# A nanobody against a molybdopterin synthase sulfur carrier subunit

The surface covered by the binder combined a greasy patch, a positively charged helix residue and a flexible tail. It belonged to the molybdopterin synthase sulfur carrier subunit from Planctomycetota, a small protein whose family carries sulfur on a C-terminal Gly-Gly during molybdenum cofactor synthesis. The binder was a nanobody. No laboratory measurements were made: every structure and every binding effect described here was a computational prediction.

Target sequence: MGRVADEGIMLQVKLFAQARQLAGSTQIELPWSDGQNVSRLKTELGQRCPALVPLIPSLLVAINNVYAANEAEIRCSDEVACFPPVSGG

Starting nanobody sequence: EVQLQASGGGLVQAGGSLRLSCAASGSGISVDLWAWYRQSPGKERELVAKSVGGTTTYADSVKGRFTISNDAAKNTVDLQMNSLKPEDTAVYYCNAEVRIRYGGRVDIYDVWGQGTQVTVSS

Predicted starting complex, target first:
């Protein structure tokens, strides 16, 4: 287990579809620390990229290609991806 | 697996109109993003129109003349091209970002159609 550092570990967060369009980037780097989870990731994502804020309440997050709940823990080595809700029409 | 089939191209006089259509085949798929690109000989492929999350985006050269629309129930996207100019002559490609869910897993595919020729004569 690596130590927690304010400037040491960055999490790469991939963005798809509407999330990518609003952010203007295919991915965003966010600081990682022990105890990181999807709920905190969403909060930090909105702070880092205000353009995403309207999408965040409905944003789906996958950890290593598996959809994850807000309480799911994110490890520093995980692959994190964000998706808009599935469009019905 | 997932395929895009584009249609509706052809030859038209300057000032005329054409409508391109593209359909995604495959069960259990969701299309998160639709786009139309075009490529003229000797030039790089360029974005023409994009539809994602109910928001549409257009290249400056086609704004006001082209309209993108999609039908989620049919997994189709259309490009209505009005007031066509010889400069619009190109092969037009549809593109989609497709999401497939397997239980709790999710996979994303970037899928391209084979293209359809649009020729605008003066």
């Amino acid at each position: 287990m690596g130590r927690v550092a304010d400037e040491g570990i960055m999490l790469q967060v991939k963005l798809f579809a509407q999330a990518r369009q609003l952010a203007g980037s295919t991915q965003i780097e966010l600081p990682w620390s022990d105890g990181q989870n999807v709920s905190r990731l969403k909060t930090e994502l909105g702070q880092r990229c205000p353009a995403l804020v309207p999408l965040i309440p409905s944003l789906l997050v996958a950890i290593n290609n598996v959809y994850a709940a807000n309480e799911a823990e994110i490890r520093c080595s995980d692959e994190v991806a964000c998706f808009p809700p599935v469009s019905g029409g | 697996e997932v395929q895009l089939q584009a249609s509706g191209g052809g030859l038209v006089q300057a000032g005329g109109s054409l409508r391109l259509s593209c359909a995604a085949s495959g069960s259990g798929i969701s299309v998160d993003l639709w786009a139309w690109y075009r490529q003229s000989p000797g030039k790089e492929r360029e974005l023409v129109a994009k539809s994602v999350g109910g928001t549409t985006t257009y290249a400056d050269s086609v704004k006001g003349r082209f309209t993108i629309s999609n039908d989620a129930a049919k997994n189709t996207v259309d490009l209505q091209m009005n007031s066509l100019k010889p400069e619009d002559t190109a092969v037009y490609y549809c593109n989609a970002e497709v999401r497939i869910r397997y239980g709790g897993r999710v996979d994303i595919y970037d899928v391209w159609g084979q293209g359809t020729q649009v020729t605008v004569s003066s």

Both chains were numbered sequentially from their first residue, so the nanobody numbers follow no antibody scheme. On the target, F16 and A17 lay in a loop leading to a helix that carried Q18, R20 and Q21. F83 came from a neighbouring strand, N65 and Y67 from a loop, and V86 from the tail. In the starting model, the nanobody's CDR3 did most of the work. Its E97 paired with target R20, R99 and I108 lay against F83, and V106 ran beside N65. D32 in CDR1 and V52 in CDR2 covered A17.

## 1. L33I/G53Q

The first trial joined two mutations, L33I in CDR1 and G53Q in CDR2. The double mutant outperformed the starting design in silico and became the parent sequence. L33 had only grazed target R20, whereas I33 rested against A17. G53, with no side chain to offer, had been close to Q18 without engaging it. Q53 lay over A17 and P84, and its side chain hydrogen-bonded to the backbone of Q18 and P85. The gain may have come from a polar side chain reaching exposed backbone, but the two mutations were not separated.

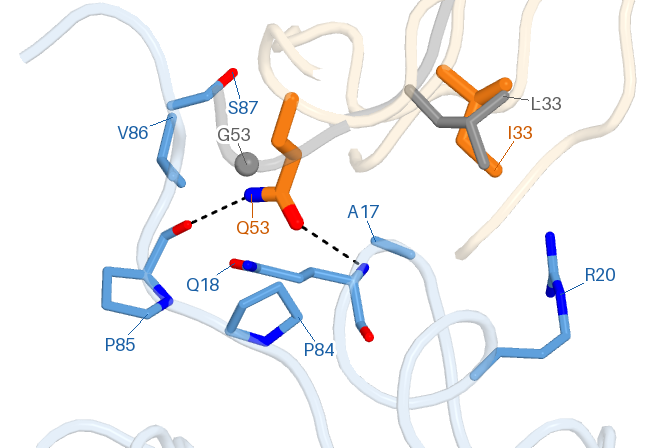
Close-up of L33I and G53Q, with the old side chains in gray, the new ones in orange and target residues including A17, Q18, P84 and P85 in blue. In every panel, a dashed line is a polar contact in that particular model; only those that persist from model to model count as bonds in the text.

## 2. K50G

K50, in CDR2, was replaced by glycine. The mutation was predicted to be strongly harmful, and the parent sequence was kept. K50 had made no lasting contact with the target, so no obvious interaction was given up. Even so, the model no longer settled on a reliable placement for the nanobody. The contacts do not explain this result.

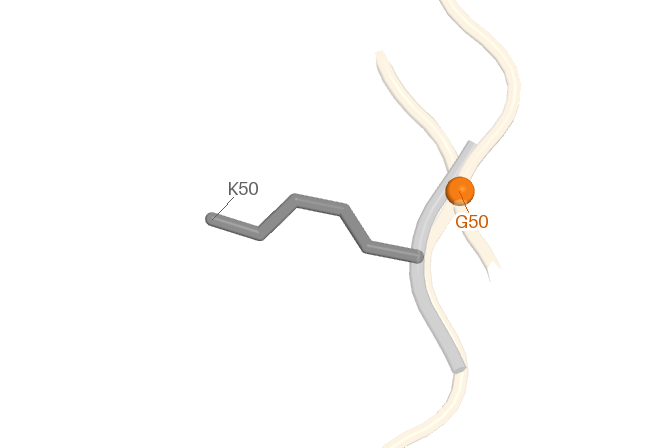
Close-up of K50G, where no target residue is close enough to be drawn.

## 3. R99F/R101G

Two CDR3 arginines changed together, R99 to phenylalanine and R101 to glycine. Predicted binding was far weaker, and the parent sequence stayed in place. R99 had hydrogen-bonded to target Y67 and to the backbone of P84 while lying against F83 and V86. R101 had rested on Y67. With both replaced, no dependable binding arrangement emerged. Two charged, hydrogen-bonding side chains had gone at once, which may have mattered, but the pair alone could not show which loss did the damage.

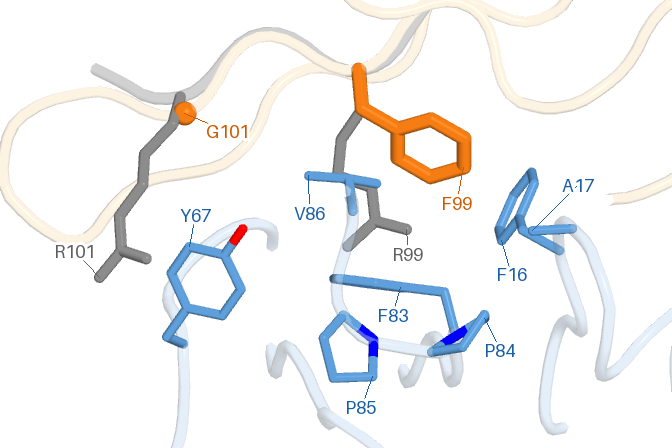
Close-up of R99F and R101G, with target residues including F16, Y67, F83 and V86.

## 4. E97Q/D107Q

In this trial, E97 and D107, both acidic CDR3 residues, became glutamines. The variant underperformed in silico, so the parent sequence was unchanged. E97 had formed a salt bridge with target R20, and its side chain had also hydrogen-bonded to the backbone of A17. Q97 stayed near F16, A17 and R20 but held none of them firmly. D107 had only skimmed N65, and Q107 lost even that. The missing negative charge opposite R20 is a plausible reason, though D107Q may have contributed.

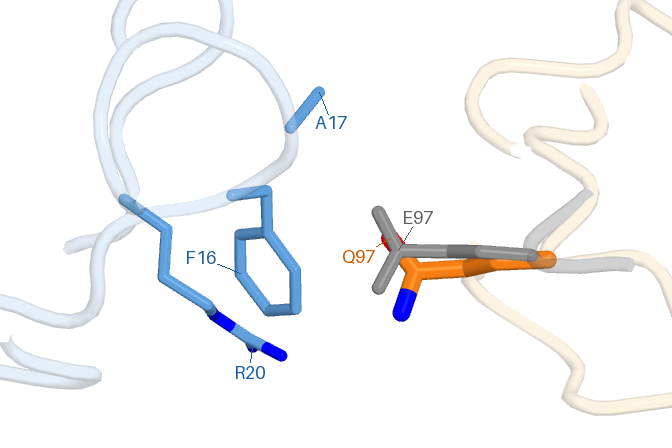
Close-up of E97Q, with target residues F16, A17 and R20.

## 5. R99F

R99F was tested by itself, with R101 left intact. It outperformed the parent sequence in silico and replaced it. F99 gave up the arginine's hydrogen bonds to Y67 and the P84 backbone, but it kept contact with F83 and V86 and added F16. The nanobody also shifted on the target: E97 and D110 now touched F16, and D110 formed a salt bridge with R20, while D32 and V52 let go of A17. An aromatic ring probably suited this greasy patch better than a charged side chain. Since the same mutation had failed alongside R101G, the comparison pointed to the loss of R101 as harmful when F99 was present.

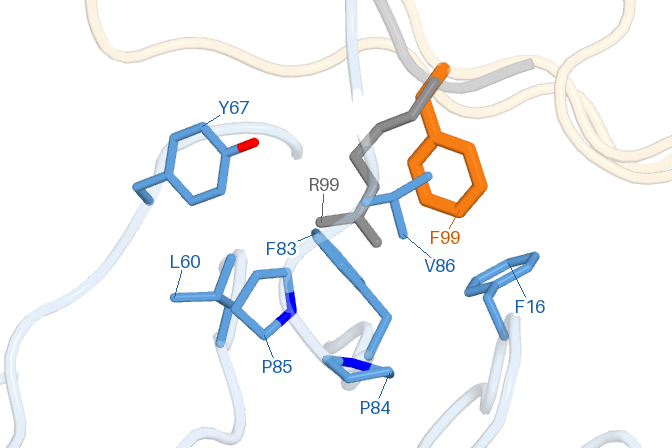
Close-up of R99F, with target residues including F16, Y67, F83 and V86.

## 6. I108Y

I108, near the end of CDR3, was changed to tyrosine. This was predicted to be very harmful, and the parent sequence was retained. I108 had lain against target F16 and F83, two aromatic residues. With Y108, the model found no trustworthy position for the nanobody. Tyrosine is larger than isoleucine and carries a polar hydroxyl, so it may have fitted poorly in the same space.

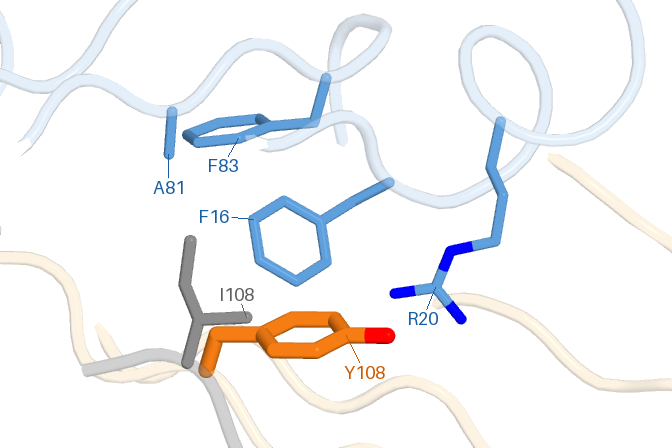
Close-up of I108Y, with target residues F16, R20, A81 and F83.

## 7. K50G

K50G was tried again, now in a parent sequence that carried F99. This time predicted binding was far stronger, and the mutant became the parent sequence. K50 had hovered near target A17 and Q21 without a firm hold, and G50 kept only a glancing approach to Q21. The gains were in its neighbours: the backbones of W34 and S51 hydrogen-bonded to Q21, and L47 touched G24. Removing a long, charged side chain may have let the nanobody sit closer to the helix. The only difference between the two backgrounds was position 99, so the effect of K50G depended on that residue, though the contacts do not show how.

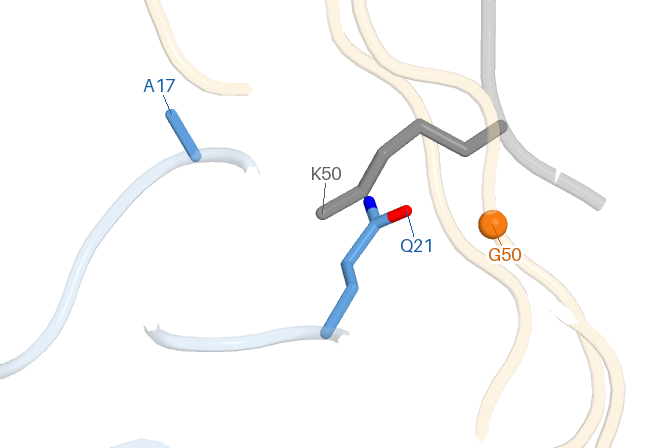
Close-up of K50G in the F99 background, with target residues A17 and Q21.

## 8. N95H

The mutation N95H fell at the start of CDR3. Predicted binding was weaker, and the parent sequence was kept. N95 had hydrogen-bonded to target R20, while H95 merely came near it. Around it, the S51 backbone bond to Q21 and the L47 contact with G24 disappeared, and V52 moved from Q21 to Q18. The lost hydrogen bond to R20 is the likeliest reason.

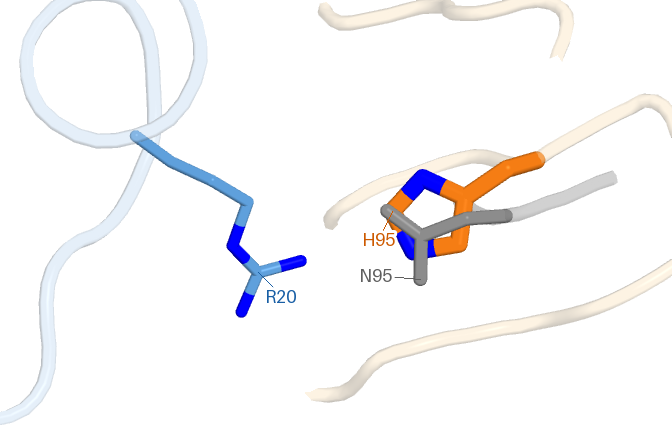
Close-up of N95H, with target residue R20.

## 9. V106D

V106, in CDR3, was exchanged for aspartate. The variant underperformed badly in silico and was not carried forward. V106 had joined the target in two ways: its backbone hydrogen-bonded to N65, and its side chain lay against Y67 and F83. With D106, no credible complex was modelled. Placing a negative charge against these aromatic neighbours probably made the site unfavourable.

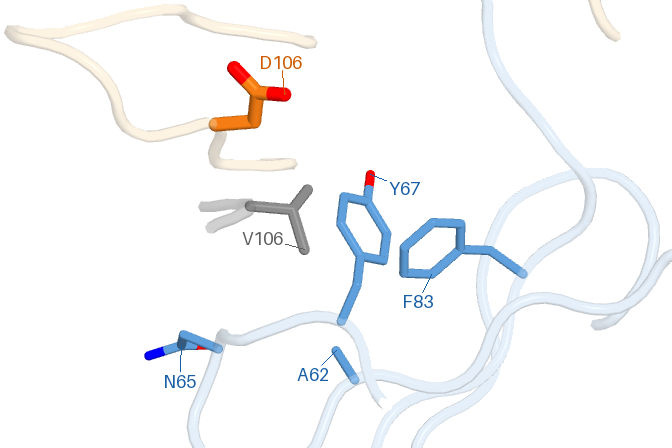
Close-up of V106D, with target residues A62, N65, Y67 and F83.

## 10. T55S

The mutation T55S shortened a CDR2 side chain by one methyl group. It was predicted to be harmless, giving no clear change, and the parent sequence stayed as it was. T55 had scarcely met target Q18, and S55 was no closer. Nearby, Q53 gained contact with S87. A small change at the margin of the interface would be expected to matter little.

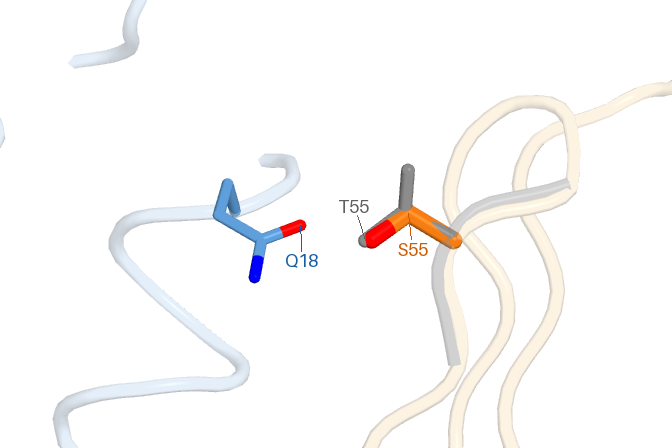
Close-up of T55S, with target residue Q18.

## 11. F99E/D107H

F99E and D107H were introduced together in CDR3. Predicted binding was much weaker, and the parent sequence was retained. F99 had been surrounded by target F16, A17, F83 and V86, whereas D107 had only brushed N65. The double mutant had no reliable pose. A negative charge in place of the aromatic ring is the more likely cause, given how much F99 had touched, but D107H was not tested separately.

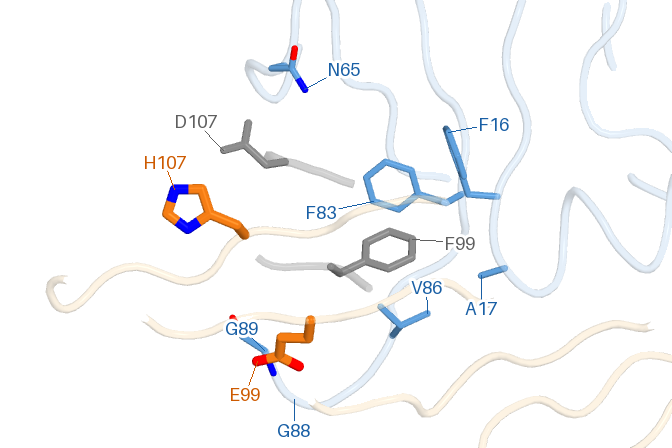
Close-up of F99E and D107H, the variant laid onto the earlier design's pose, with target residues including F16, N65, F83 and V86.

## 12. S51A

S51 in CDR2 became alanine, removing a hydroxyl. The variant matched the parent sequence in silico, and the latter was kept. The S51 backbone had hydrogen-bonded to target Q21, and A51 merely approached that residue. Losing this single bond evidently cost little in the prediction. The serine's own side chain had made no listed contact, which fits the neutral result.

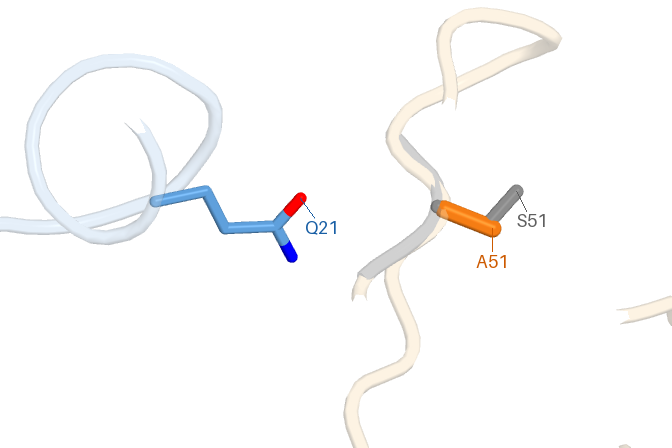
Close-up of S51A, with target residue Q21.

## 13. A35L/F99M

A35L, in CDR1, was combined with F99M in CDR3. The pair was predicted to be very harmful, and the parent sequence did not change. A35 had sat at the edge of Q21, while L35 reached R20. M99 kept F16 and F83 but lost A17 and V86. R101 gained contact with Y67, yet the W34 and S51 backbone bonds to Q21 vanished, as did the bond from the Q53 side chain to the S87 backbone. The bulkier L35 may have disturbed the fit beside the helix, but M99 could equally have contributed.

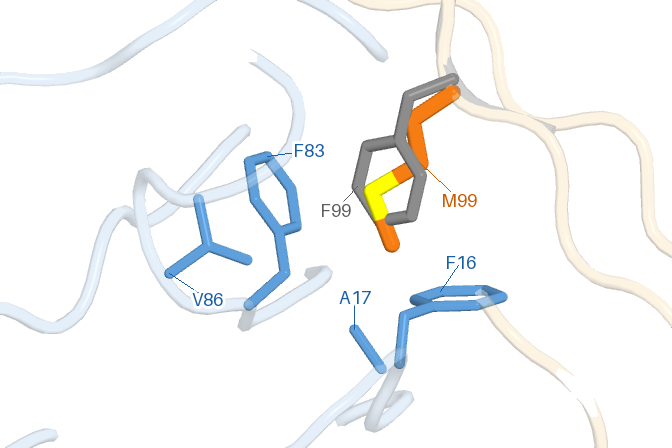
Close-up of F99M, with target residues F16, A17, F83 and V86.

## 14. G50S/R101K

G50S and R101K changed CDR2 and CDR3 at once. Predicted binding was essentially the same, so the parent sequence was kept. S50 hydrogen-bonded to target Q21, and the T55 backbone did likewise. Against that, R101 had bonded to Y67, to the backbone of V86 and G88 and, through its own backbone, to G89; K101 held only the V86 backbone. I33 also left A17, and W34 and L47 left Q21. New and lost contacts may have offset each other, though the effect of each mutation remained unknown.

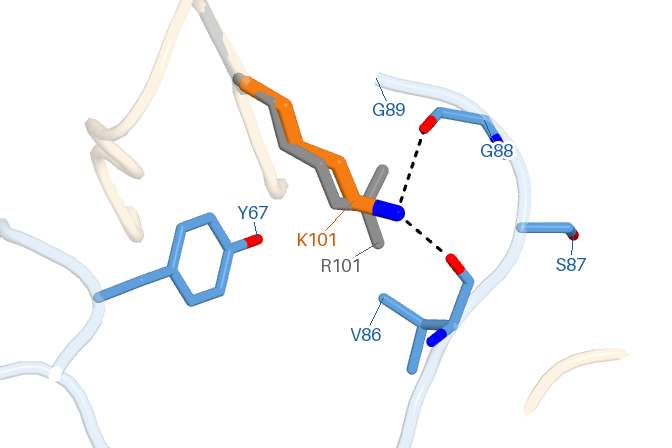
Close-up of R101K, with target residues Y67, V86, S87, G88 and G89.

## 15. N95G

Position 95 was revisited with glycine. N95G underperformed in silico, and the parent sequence remained. The hydrogen bond to target R20 was lost, and G95 touched nothing steadily. The S51 backbone bond to Q21, the L47 contact with G24 and the T57 bond to Q18 went too. Histidine had also lost the R20 bond and been predicted to weaken binding, so both results suggest that asparagine's bond was useful.

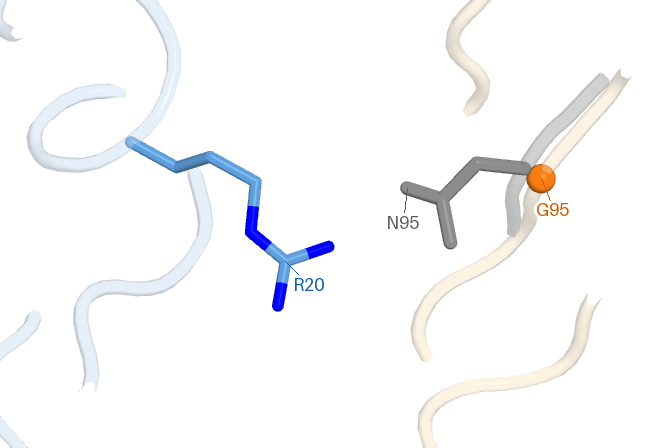
Close-up of N95G, with target residue R20.

## 16. T57A

T57, in CDR2, was reduced to alanine. The mutation was predicted to be harmless, with no clear gain or loss, and the parent sequence was kept. T57 had hydrogen-bonded to target Q18 and rested on Q21; A57 only grazed Q21, and L47 lost G24. The bond to Q18 therefore seemed to add little to predicted binding.

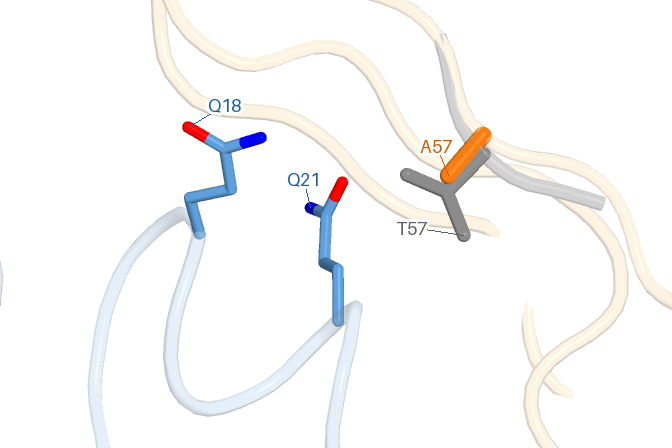
Close-up of T57A, with target residues Q18 and Q21.

## The final design

The best design was the parent sequence left after K50G was accepted in the seventh trial. It carried L33I, K50G, G53Q and R99F, and its predicted binding was far stronger than that of the starting nanobody.

Final nanobody sequence: EVQLQASGGGLVQAGGSLRLSCAASGSGISVDIWAWYRQSPGKERELVAGSVQGTTTYADSVKGRFTISNDAAKNTVDLQMNSLKPEDTAVYYCNAEVFIRYGGRVDIYDVWGQGTQVTVSS

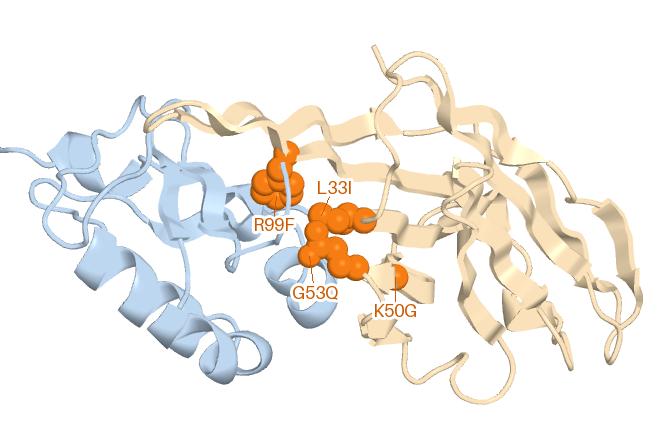
The whole final complex, with the target in pale blue, the binder in pale orange and the side chains that differ from the start as orange spheres.

## What this target wants from a binder

The predictions favored a CDR3 that filled the greasy patch formed by target F16, A17, F83 and V86. At position 99, phenylalanine was better than arginine; glutamate and methionine appeared only in failed pairs, so the case against each is weaker. Isoleucine at 108 and valine at 106 served the same patch, and neither a tyrosine at 108 nor a charge at 106 was tolerated.

Around that patch, polar groups needed partners. Target R20 favored asparagine at 95, and probably an acid at 97, although E97Q was tested only with D107Q. Arginine at 101 reached Y67 and the tail. Glycine there was damaging beside F99, while lysine was tolerated alongside G50S. Glutamine at 53 offered bonds to the tail, but its benefit was never separated from that of L33I.

Near the helix, small residues at position 50 were favored once F99 was present, whereas K50G failed beside R99. Positions 51, 55 and 57 accepted small changes without clear cost. The predictions therefore advise against charges in the greasy patch, against giving up the partners of R20, and against assuming that a mutation will behave the same way in every background.